# Design review: a minibinder for a 4-vinyl reductase 4VR domain-containing protein

Target sequence: MAIDGNKIIHAVMEGSRIRDAKGIIPLFGVYLSLFFVRYYNRLSFNFEEKMGKEREAESAALLVEAAQECGYATFQGIRNSREWEELVVPMIETREDQIYSFAAIAVAFGWGDLEVIELIPDEKLLIRVSDSYEATGYLELYGHARSGKCYMLRGVAGAFMDLLYGENYPDGYFNFMAEEVFCRAKGDSYCEFVARRSSHKRIAQV

Starting binder, 76 residues: DEEKKKKKKYLDKIIKKLEKGLKSKDIEERKEALELFFEFFEEAFDDFIKFFPDDFDKLGLLLKIAFRFIFGIFIK

The predicted pose of the binder on its target:
């Protein structure tokens, strides 16, 4: 693998130690506002709880769609940054190396230990996460789930493929869709996400 | 009733203000919107869901705004 993920993780960790008075981190061409993982889990699971069981499917779809747009915008900004040009671009040998770089940045953000297990260009991305902050948070708050709960990571997996193989930014949003095929919150040994090209229509049209 | 209608209008105005702040080219306006978001998230997020439970476009917008502010995605 041409991408030295440890270099990327180290650069993000060092850059994230510098914050302005409002806790904002200027890094990779974006302004980051990083919070404790419990705060992120409150967003997703409090939303799901308030929507109720009768709208569980709609809640999941809304969460994934919003997370995917967030990931799409975030990693587009990262990919256009000076840090990306100076640190990542020299390591890139193939177009697909961008996915491995995205995963390393997500690891550095503390989202989990994302590992790219398989990447078939323009077709399939398979990511495994053994220590997902979403699954850990759900288990701590509620115990066992009946369905996958890692909505943010699902959206991000789709966004990675949107950025490489979707239409030109910003029109490539939601050209791919991910499913969480295994989830630690359900009792599986790890979380695993499969993103594939999709013609699925969005539930929110914003 | 009248108080419920006022609350819904207030919530709708706040979400629109947050969206406008996210789209602003002025980084200081974006930072001001971030402060407003934290007050909203701690105090009114649940009320928004309660008052707009079947409006998936508004709920989608709420979540999109929340993810952006929580992850702090302000593209230069």
């Amino acid at each position: 693998m041409a991408i030295d993920g440890n270099k990327i993780i180290h650069a993000v960790m060092e850059g994230s130690r510098i914050r302005d008075a409002k806790g904002i981190i200027p890094l990779f061409g974006v302004y980051l506002s990083l919070f404790f993982v419990r705060y992120y889990n409150r967003l997703s699971f409090n939303f799901e709880e308030k929507m109720g069981k009768e709208r569980e499917a709609e809640s999941a779809a809304l969460l994934v769609e919003a997370a995917q747009e967030c990931g799409y915008a975030t990693f587009q900004g990262i990919r256009n940054s000076r840090e990306w040009e100076e640190l990542v671009v020299p390591m890139i040998e193939t177009r697909e190396d961008q996915i491995y770089s995205f995963a390393a940045i997500a690891v550095a953000f503390g989202w989990g230990d994302l590992e790219v297990i398989e990447l078939i260009p323009d077709e399939k991305l398979l990511i495994r996460v053994s220590d997902s902050y979403e699954a850990t948070g759900y288990l701590e708050l509620y115990g066992h789930a009946r369905s996958g709960k890692c909505y943010m990571l699902r959206g991000v997996a789709g966004a990675f493929m949107d950025l490489l193989y979707g239409e030109n930014y910003p029109d490539g949003y939601f050209n791919f869709m991910a499913e969480e095929v295994f989830c630690r919150a359900k009792g599986d040994s790890y979380c695993e996400f499969v993103a594939r090209r999709s013609s699925h229509k969005r539930i929110a049209q914003v | 009733d009248e108080e419920k209608k006022k609350k819904k209008k207030y919530l709708d105005k706040i979400i629109k203000k947050l969206e406008k702040g996210l789209k602003s080219k002025d980084i200081e306006e974006r930072k001001e919107a971030l402060e407003l978001f934290f007050e909203f998230f701690e105090e009114a997020f649940d009320d928004f869901i309660k008052f707009f439970p079947d409006d998936f476009d508004k709920l989608g917008l709420l979540l999109k705004i929340a993810f952006r502010f929580i992850f702090g995605i302000f593209i230069k």

In the starting model, the binder's second and third helices lay against a largely hydrophobic target surface that included L43, F47, L62 and C70, with charged residues around its rim. The binder's tail ran beside the target strand carrying Y31.

All structures and binding effects described here were predicted by computation, not measured. Edits name binder residues, and each design was compared with its parent, the best design up to that point.

## The helices and their charged rim

The first design was D57N+I73Q. Binder D57 had hydrogen-bonded to the backbone of target Q205, and binder I73 had rested on target T74. Predicted binding was unaffected, so the parent stayed. N57 kept the hydrogen bond, suggesting it needed no charge, while Q73 found no stable partner.

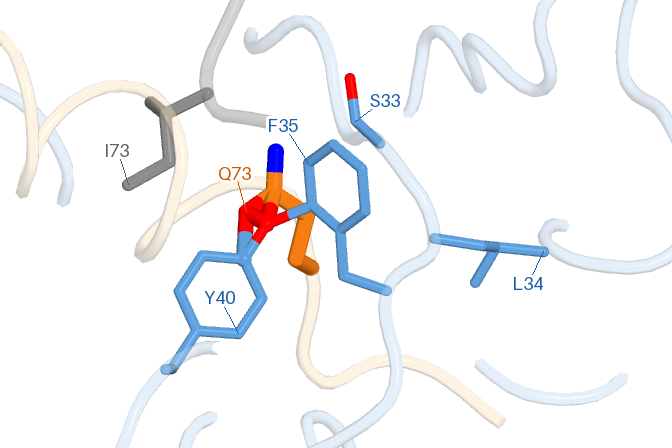
I73Q near target S33, L34, F35 and Y40, with the old binder overlaid on the new pose; old side chains are gray, new ones orange and target residues blue. Only one of the repeated predictions is pictured each time, with dashes for its possible hydrogen bonds; the discussion ignores those that don't recur across predictions.

L59R+K64R replaced a leucine nestled against target F47, M51 and L62, and a lysine paired with target E69. The modelled grip loosened sharply. R64 preserved the salt bridge, but R59 left F47 and brought its charge near target R55, making it the likelier culprit. Binder D46 also lost its hydrogen bond to target N46.

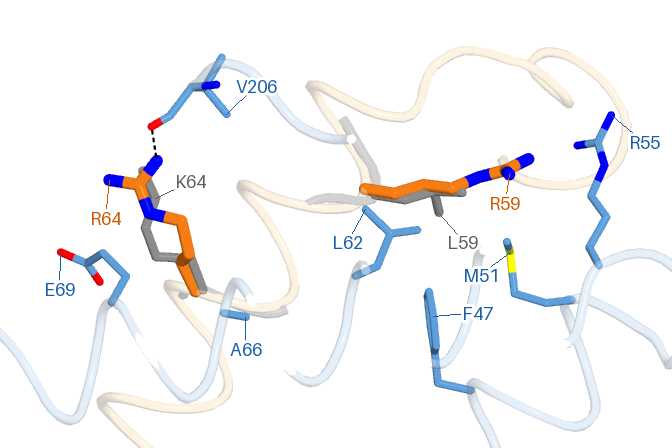
L59R+K64R among target F47, M51, R55, L62, A66, E69 and V206.

In E42I+R68I, binder E42 had formed a salt bridge with target R42, whereas binder R68 had only grazed target C70 and A73. The pair was a major setback for predicted binding. I42 held no lasting contact, I68 remained marginal, and the bond to target N46 vanished again. Losing the charge pair probably contributed.

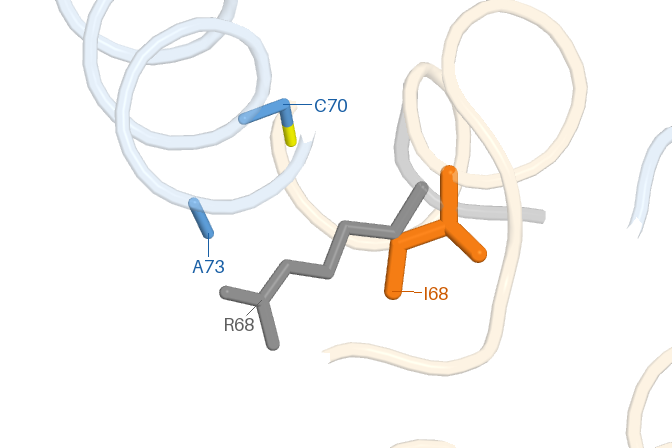
R68I beside target C70 and A73.

K31Q+I73Q revisited the tail contact with target T74 and replaced binder K31, which had paired with target D20 and leaned on K22 and I24. Computed affinity turned out essentially unchanged, and neither edit was kept. Q31 lost the salt bridge, while Q73 hydrogen-bonded to T74. Either the bridge mattered little or the new bond offset it.

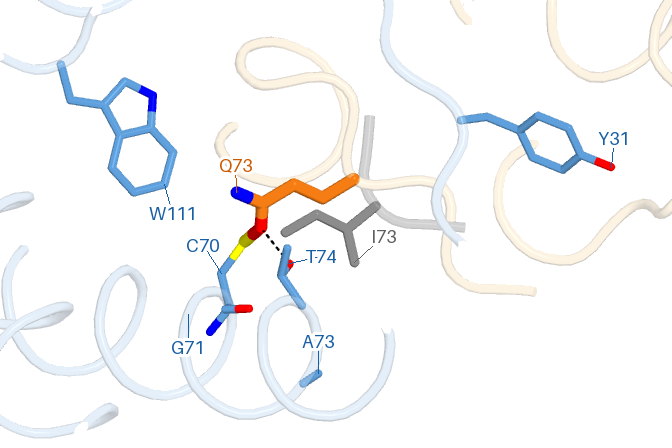
I73Q near target Y31, C70, A73, T74 and W111.

D54E+D57A+A66P altered binder residues that had touched target R55, Q205 and L43, respectively. It yielded a binder predicted to grip far less firmly than the parent. The pose shifted, and the R55 salt bridge and the hydrogen bonds to target Q205 and N46 disappeared. P66 still met L43, but a proline may have distorted the third helix.

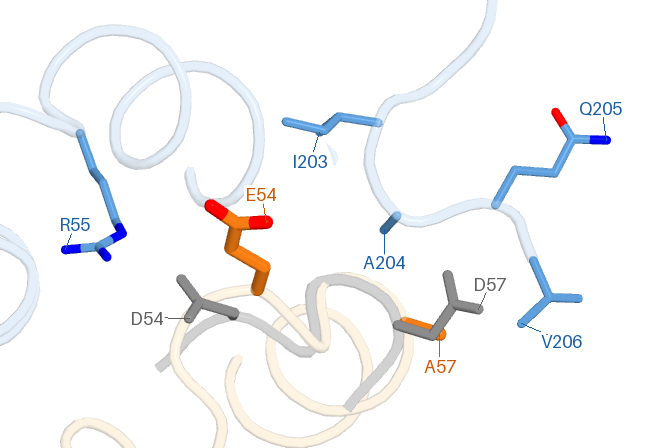
D54E+D57A near target R55 and I203 through V206.

F69R+I70K put positive charges in place of binder F69, which had skimmed target S33 and F35, and binder I70, which had sat against target Y39, Y40 and L43. Predicted affinity fell far below the parent's. Both new residues made backbone hydrogen bonds with Y40, but K70 lay among target Y40, Y133 and M152, where burying a charge was probably costly.

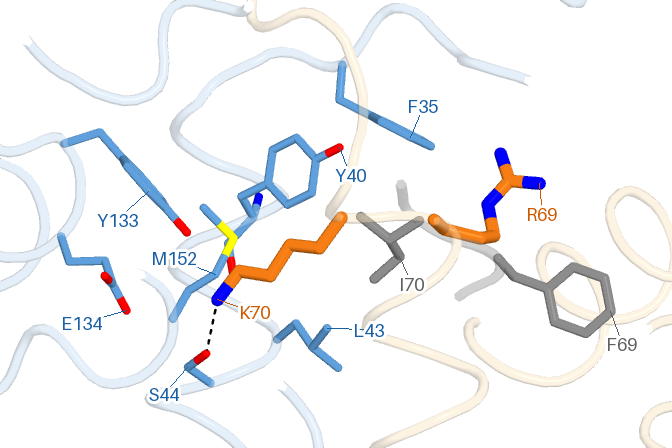
F69R+I70K among target F35, Y40, L43, Y133 and M152.

## The L43 and F47 face and the target's termini

F41L+F56L shrank two binder aromatics, one on target L43 and the other on target E58, L62 and I203. Modelled binding was about the same, and the parent stood. L41 still reached L43, while L56 retained only E58. Neither ring appeared essential in this setting.

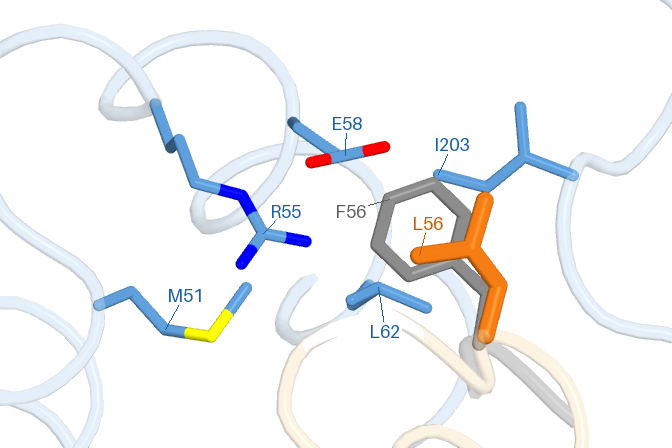
F56L near target M51, R55, E58, L62 and I203.

F45Q+R68Q+I73Q placed glutamines where the binder had covered target L43 and F47, brushed C70 and A73, and touched T74. The predicted grip tightened, and this design became the parent. Q45 stayed on F47, Q68 remained peripheral, and Q73 formed a backbone-to-backbone hydrogen bond with target Y31. Binder F37 gained target L43, and binder F71 gained target G71 and T74. Better seating of the helices and tail may explain the gain, though no edit was isolated.

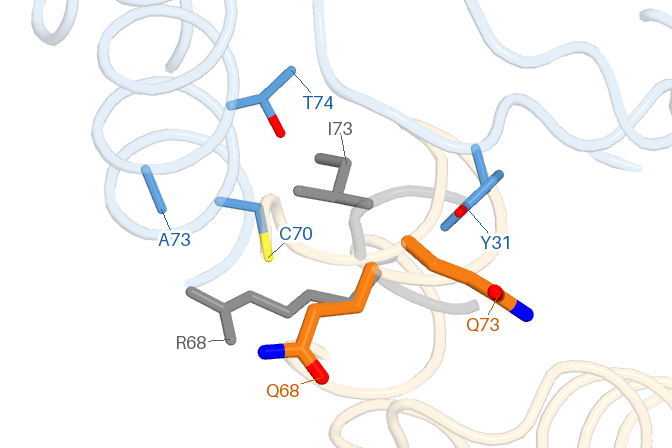
R68Q+I73Q beside target Y31, C70, A73 and T74.

E42D+Q45K+L59E changed the binder's partner for target R42 and two residues lying on target F47, with L59 also touching M51. This was a severe setback for computed binding. No reliable pose emerged, so new contacts could not be read. Two charges aimed at a hydrophobic patch were a plausible cause, as was the shorter reach of D42.

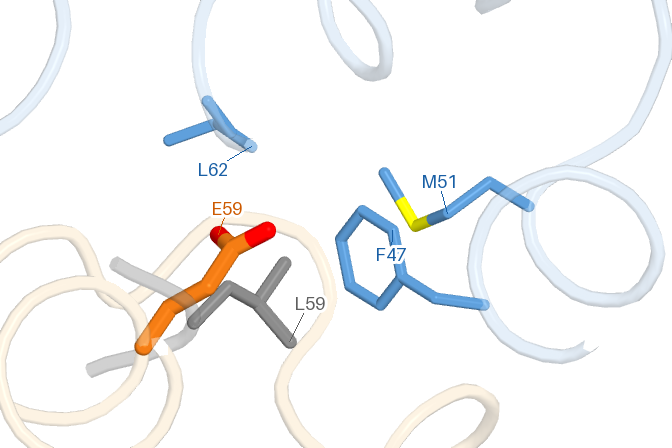
L59E overlaid on the parent's pose, near target F47, M51 and L62.

In I27E+D57N, binder I27 had only just reached target D20, and binder D57 had bonded to the target Q205 backbone. Predicted affinity came out level, leaving the parent in place. N57 again preserved the bond. E27 sat near the like-charged D20 without evident cost, perhaps because this edge was loosely engaged.

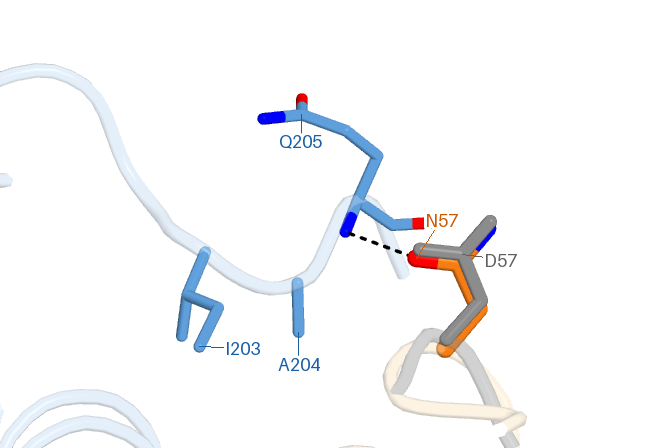
D57N beside target I203, A204 and Q205.

F56I+D57N combined that asparagine with a replacement for the binder ring on target E58, L62 and I203. The result was expected to grip more firmly, and it became the parent. I56 settled on target I203 and A204, N57 held Q205, and binder F74 gained target G77. Since D57N had appeared in two neutral designs, the branched isoleucine fitting the target's C-terminal loop was the likelier, though unproven, contributor.

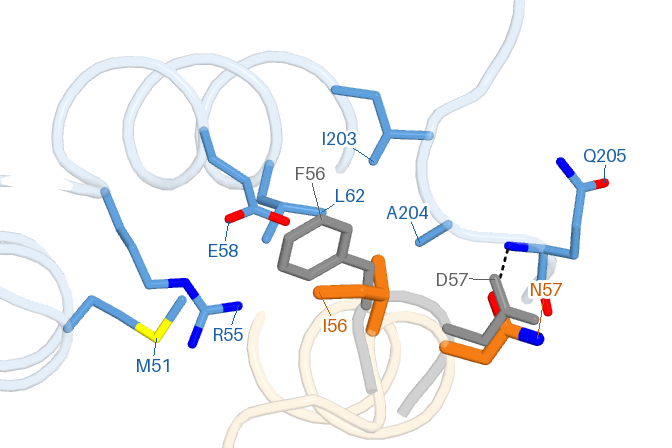
F56I+D57N near target E58, L62, I203, A204 and Q205.

## The aromatic patch and the Y31 strand

F38K+F41L removed binder rings from target F35 and Y39 and from target L43, respectively. Modelled affinity dropped steeply. K38 hardly reached Y39, and L41 moved to target F47. Farther away, binder I27 lost target Y31, and binder K31 and L34 lost target I24. Because F41L had been tolerated earlier, the combination may have unseated the second helix.

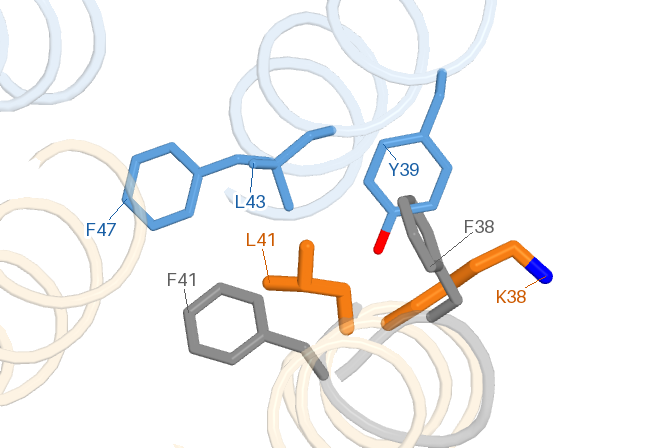
F38K+F41L near target Y39, L43 and F47, with the old binder overlaid on the new pose.

R30L+F74P replaced binder R30, which had lain on target Y31, and binder F74, which had covered target V30, A73 and G77. Predicted binding was greatly diminished. The pose moved, L30 met target F35, and P74 kept only A73. The same contacts with target I24 and Y31 were lost as in the preceding design, again suggesting a displaced helix.

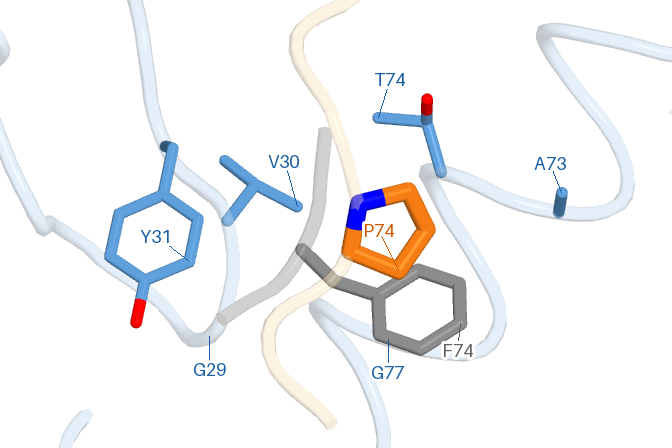
F74P near target V30, Y31, A73, T74 and G77.

F38K+I56L+F74P changed the binder residues on target F35 and Y39, on I203 and A204, and on V30, A73 and G77. The computed grip neither tightened nor loosened appreciably, so the parent remained. K38 touched F35, L56 turned to target E58, and P74 kept A73. F38K and F74P were therefore not invariably harmful. The contacts with target I24 survived here, which may explain the difference.

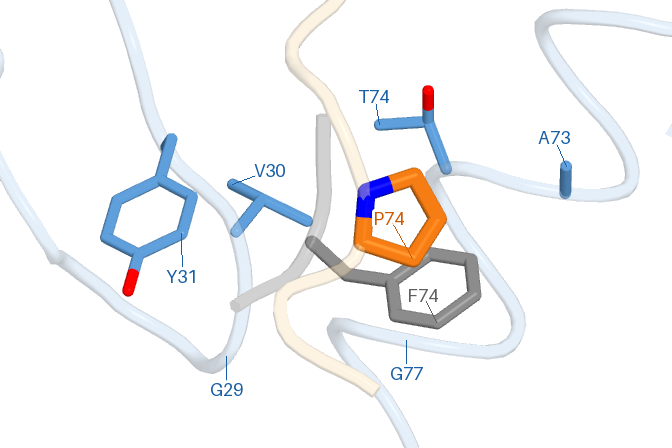
F74P with target G29, V30, Y31, A73, T74 and G77.

In D54E+Q73L, binder D54 had been just within reach of target R55, and binder Q73 had paired with the target Y31 backbone. The edits were a setback for predicted binding. E54 gained a salt bridge to R55 and L73 kept the backbone bond, so local contacts did not explain the decline. Indirect losses might, since binder E42 let go of target R42 and L43, and binder I49 left target M51.

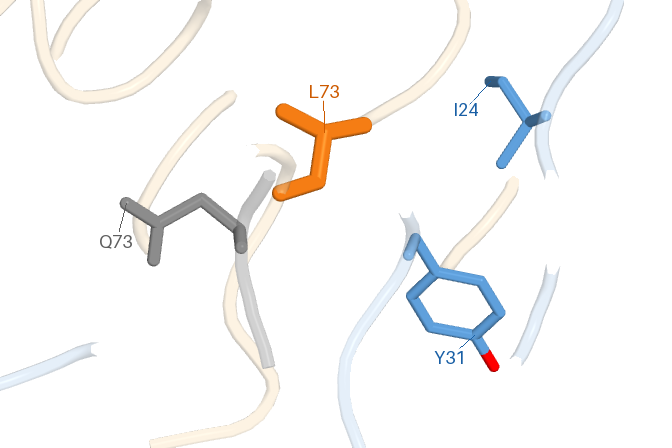
Q73L near target I24 and Y31.

## The M51 and Y40 surfaces

I27Y+I49S+L59W replaced binder I27 on target Y31, along with binder I49 and L59, which had shared target F47 and M51. Expected affinity turned out much lower. Y27 hydrogen-bonded to target D20 and W59 kept both partners, but S49 merely grazed target K50, and contacts with target I24 were lost. Serine probably left the patch underfilled, and tryptophan's bulk may have displaced the helices.

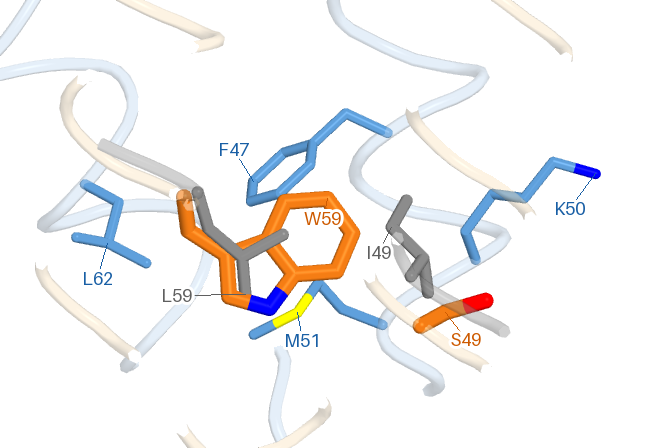
I49S+L59W against target F47, K50, M51 and L62.

I70M+Q73H changed the binder's contact with target Y40 and the residue paired with the target Y31 backbone. It yielded a binder predicted to grip about as firmly, and it was not carried forward. M70 reached both Y40 and target Y133, consistent with a site suited to uncharged, hydrophobic side chains. H73 lost the backbone bond and made only glancing contacts.

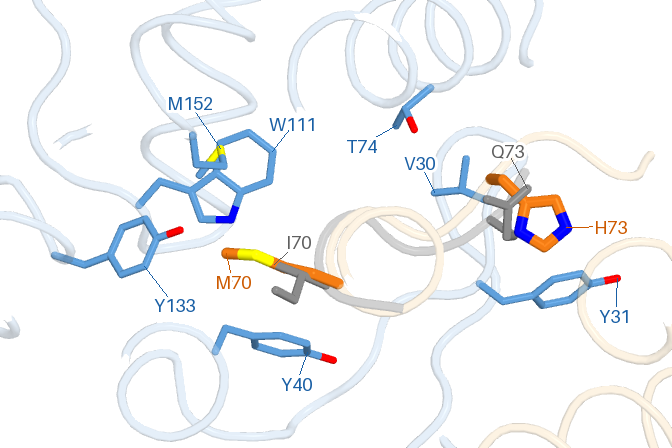
I70M+Q73H near target V30, Y31, Y40, T74 and Y133.

## The complete interface

The best design carried F45Q+F56I+D57N+R68Q+I73Q. It was predicted to bind better than the start, with a confidently modelled interface.

Final sequence: DEEKKKKKKYLDKIIKKLEKGLKSKDIEERKEALELFFEFFEEAQDDFIKFFPDDINKLGLLLKIAFQFIFGQFIK

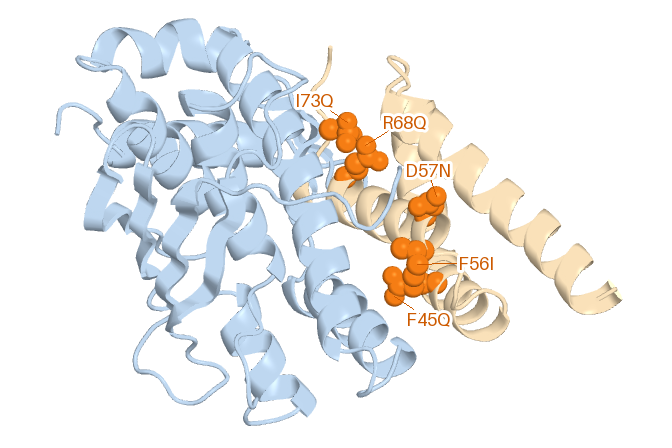
The final complex, with the target pale blue, the binder pale orange and side chains that differ from the start as orange spheres.

The predictions favored a hydrophobic center, with binder I49, L59 and L63 covering target F47 and its neighbors, and binder I70 on target Y40. Binder F67 and F71, never edited, lay against target C70 and M152. Around that center, they favored glutamate at binder 42 facing target R42, isoleucine at 56 against I203 and A204, and asparagine or aspartate at 57 for the Q205 backbone. Glutamines at binder 45, 68 and 73 were favored as a set, with the tail paired to the target's Y31 strand.

Because edits came in groups, the cautions are inferences. The predictions argued against charge or extra bulk at binder 59, a small polar residue at 49, lysine at 70 and proline within the third helix. Large losses repeatedly coincided with the second helix releasing target N46 or I24, so keeping that helix seated appeared more valuable than adding a polar contact at the rim.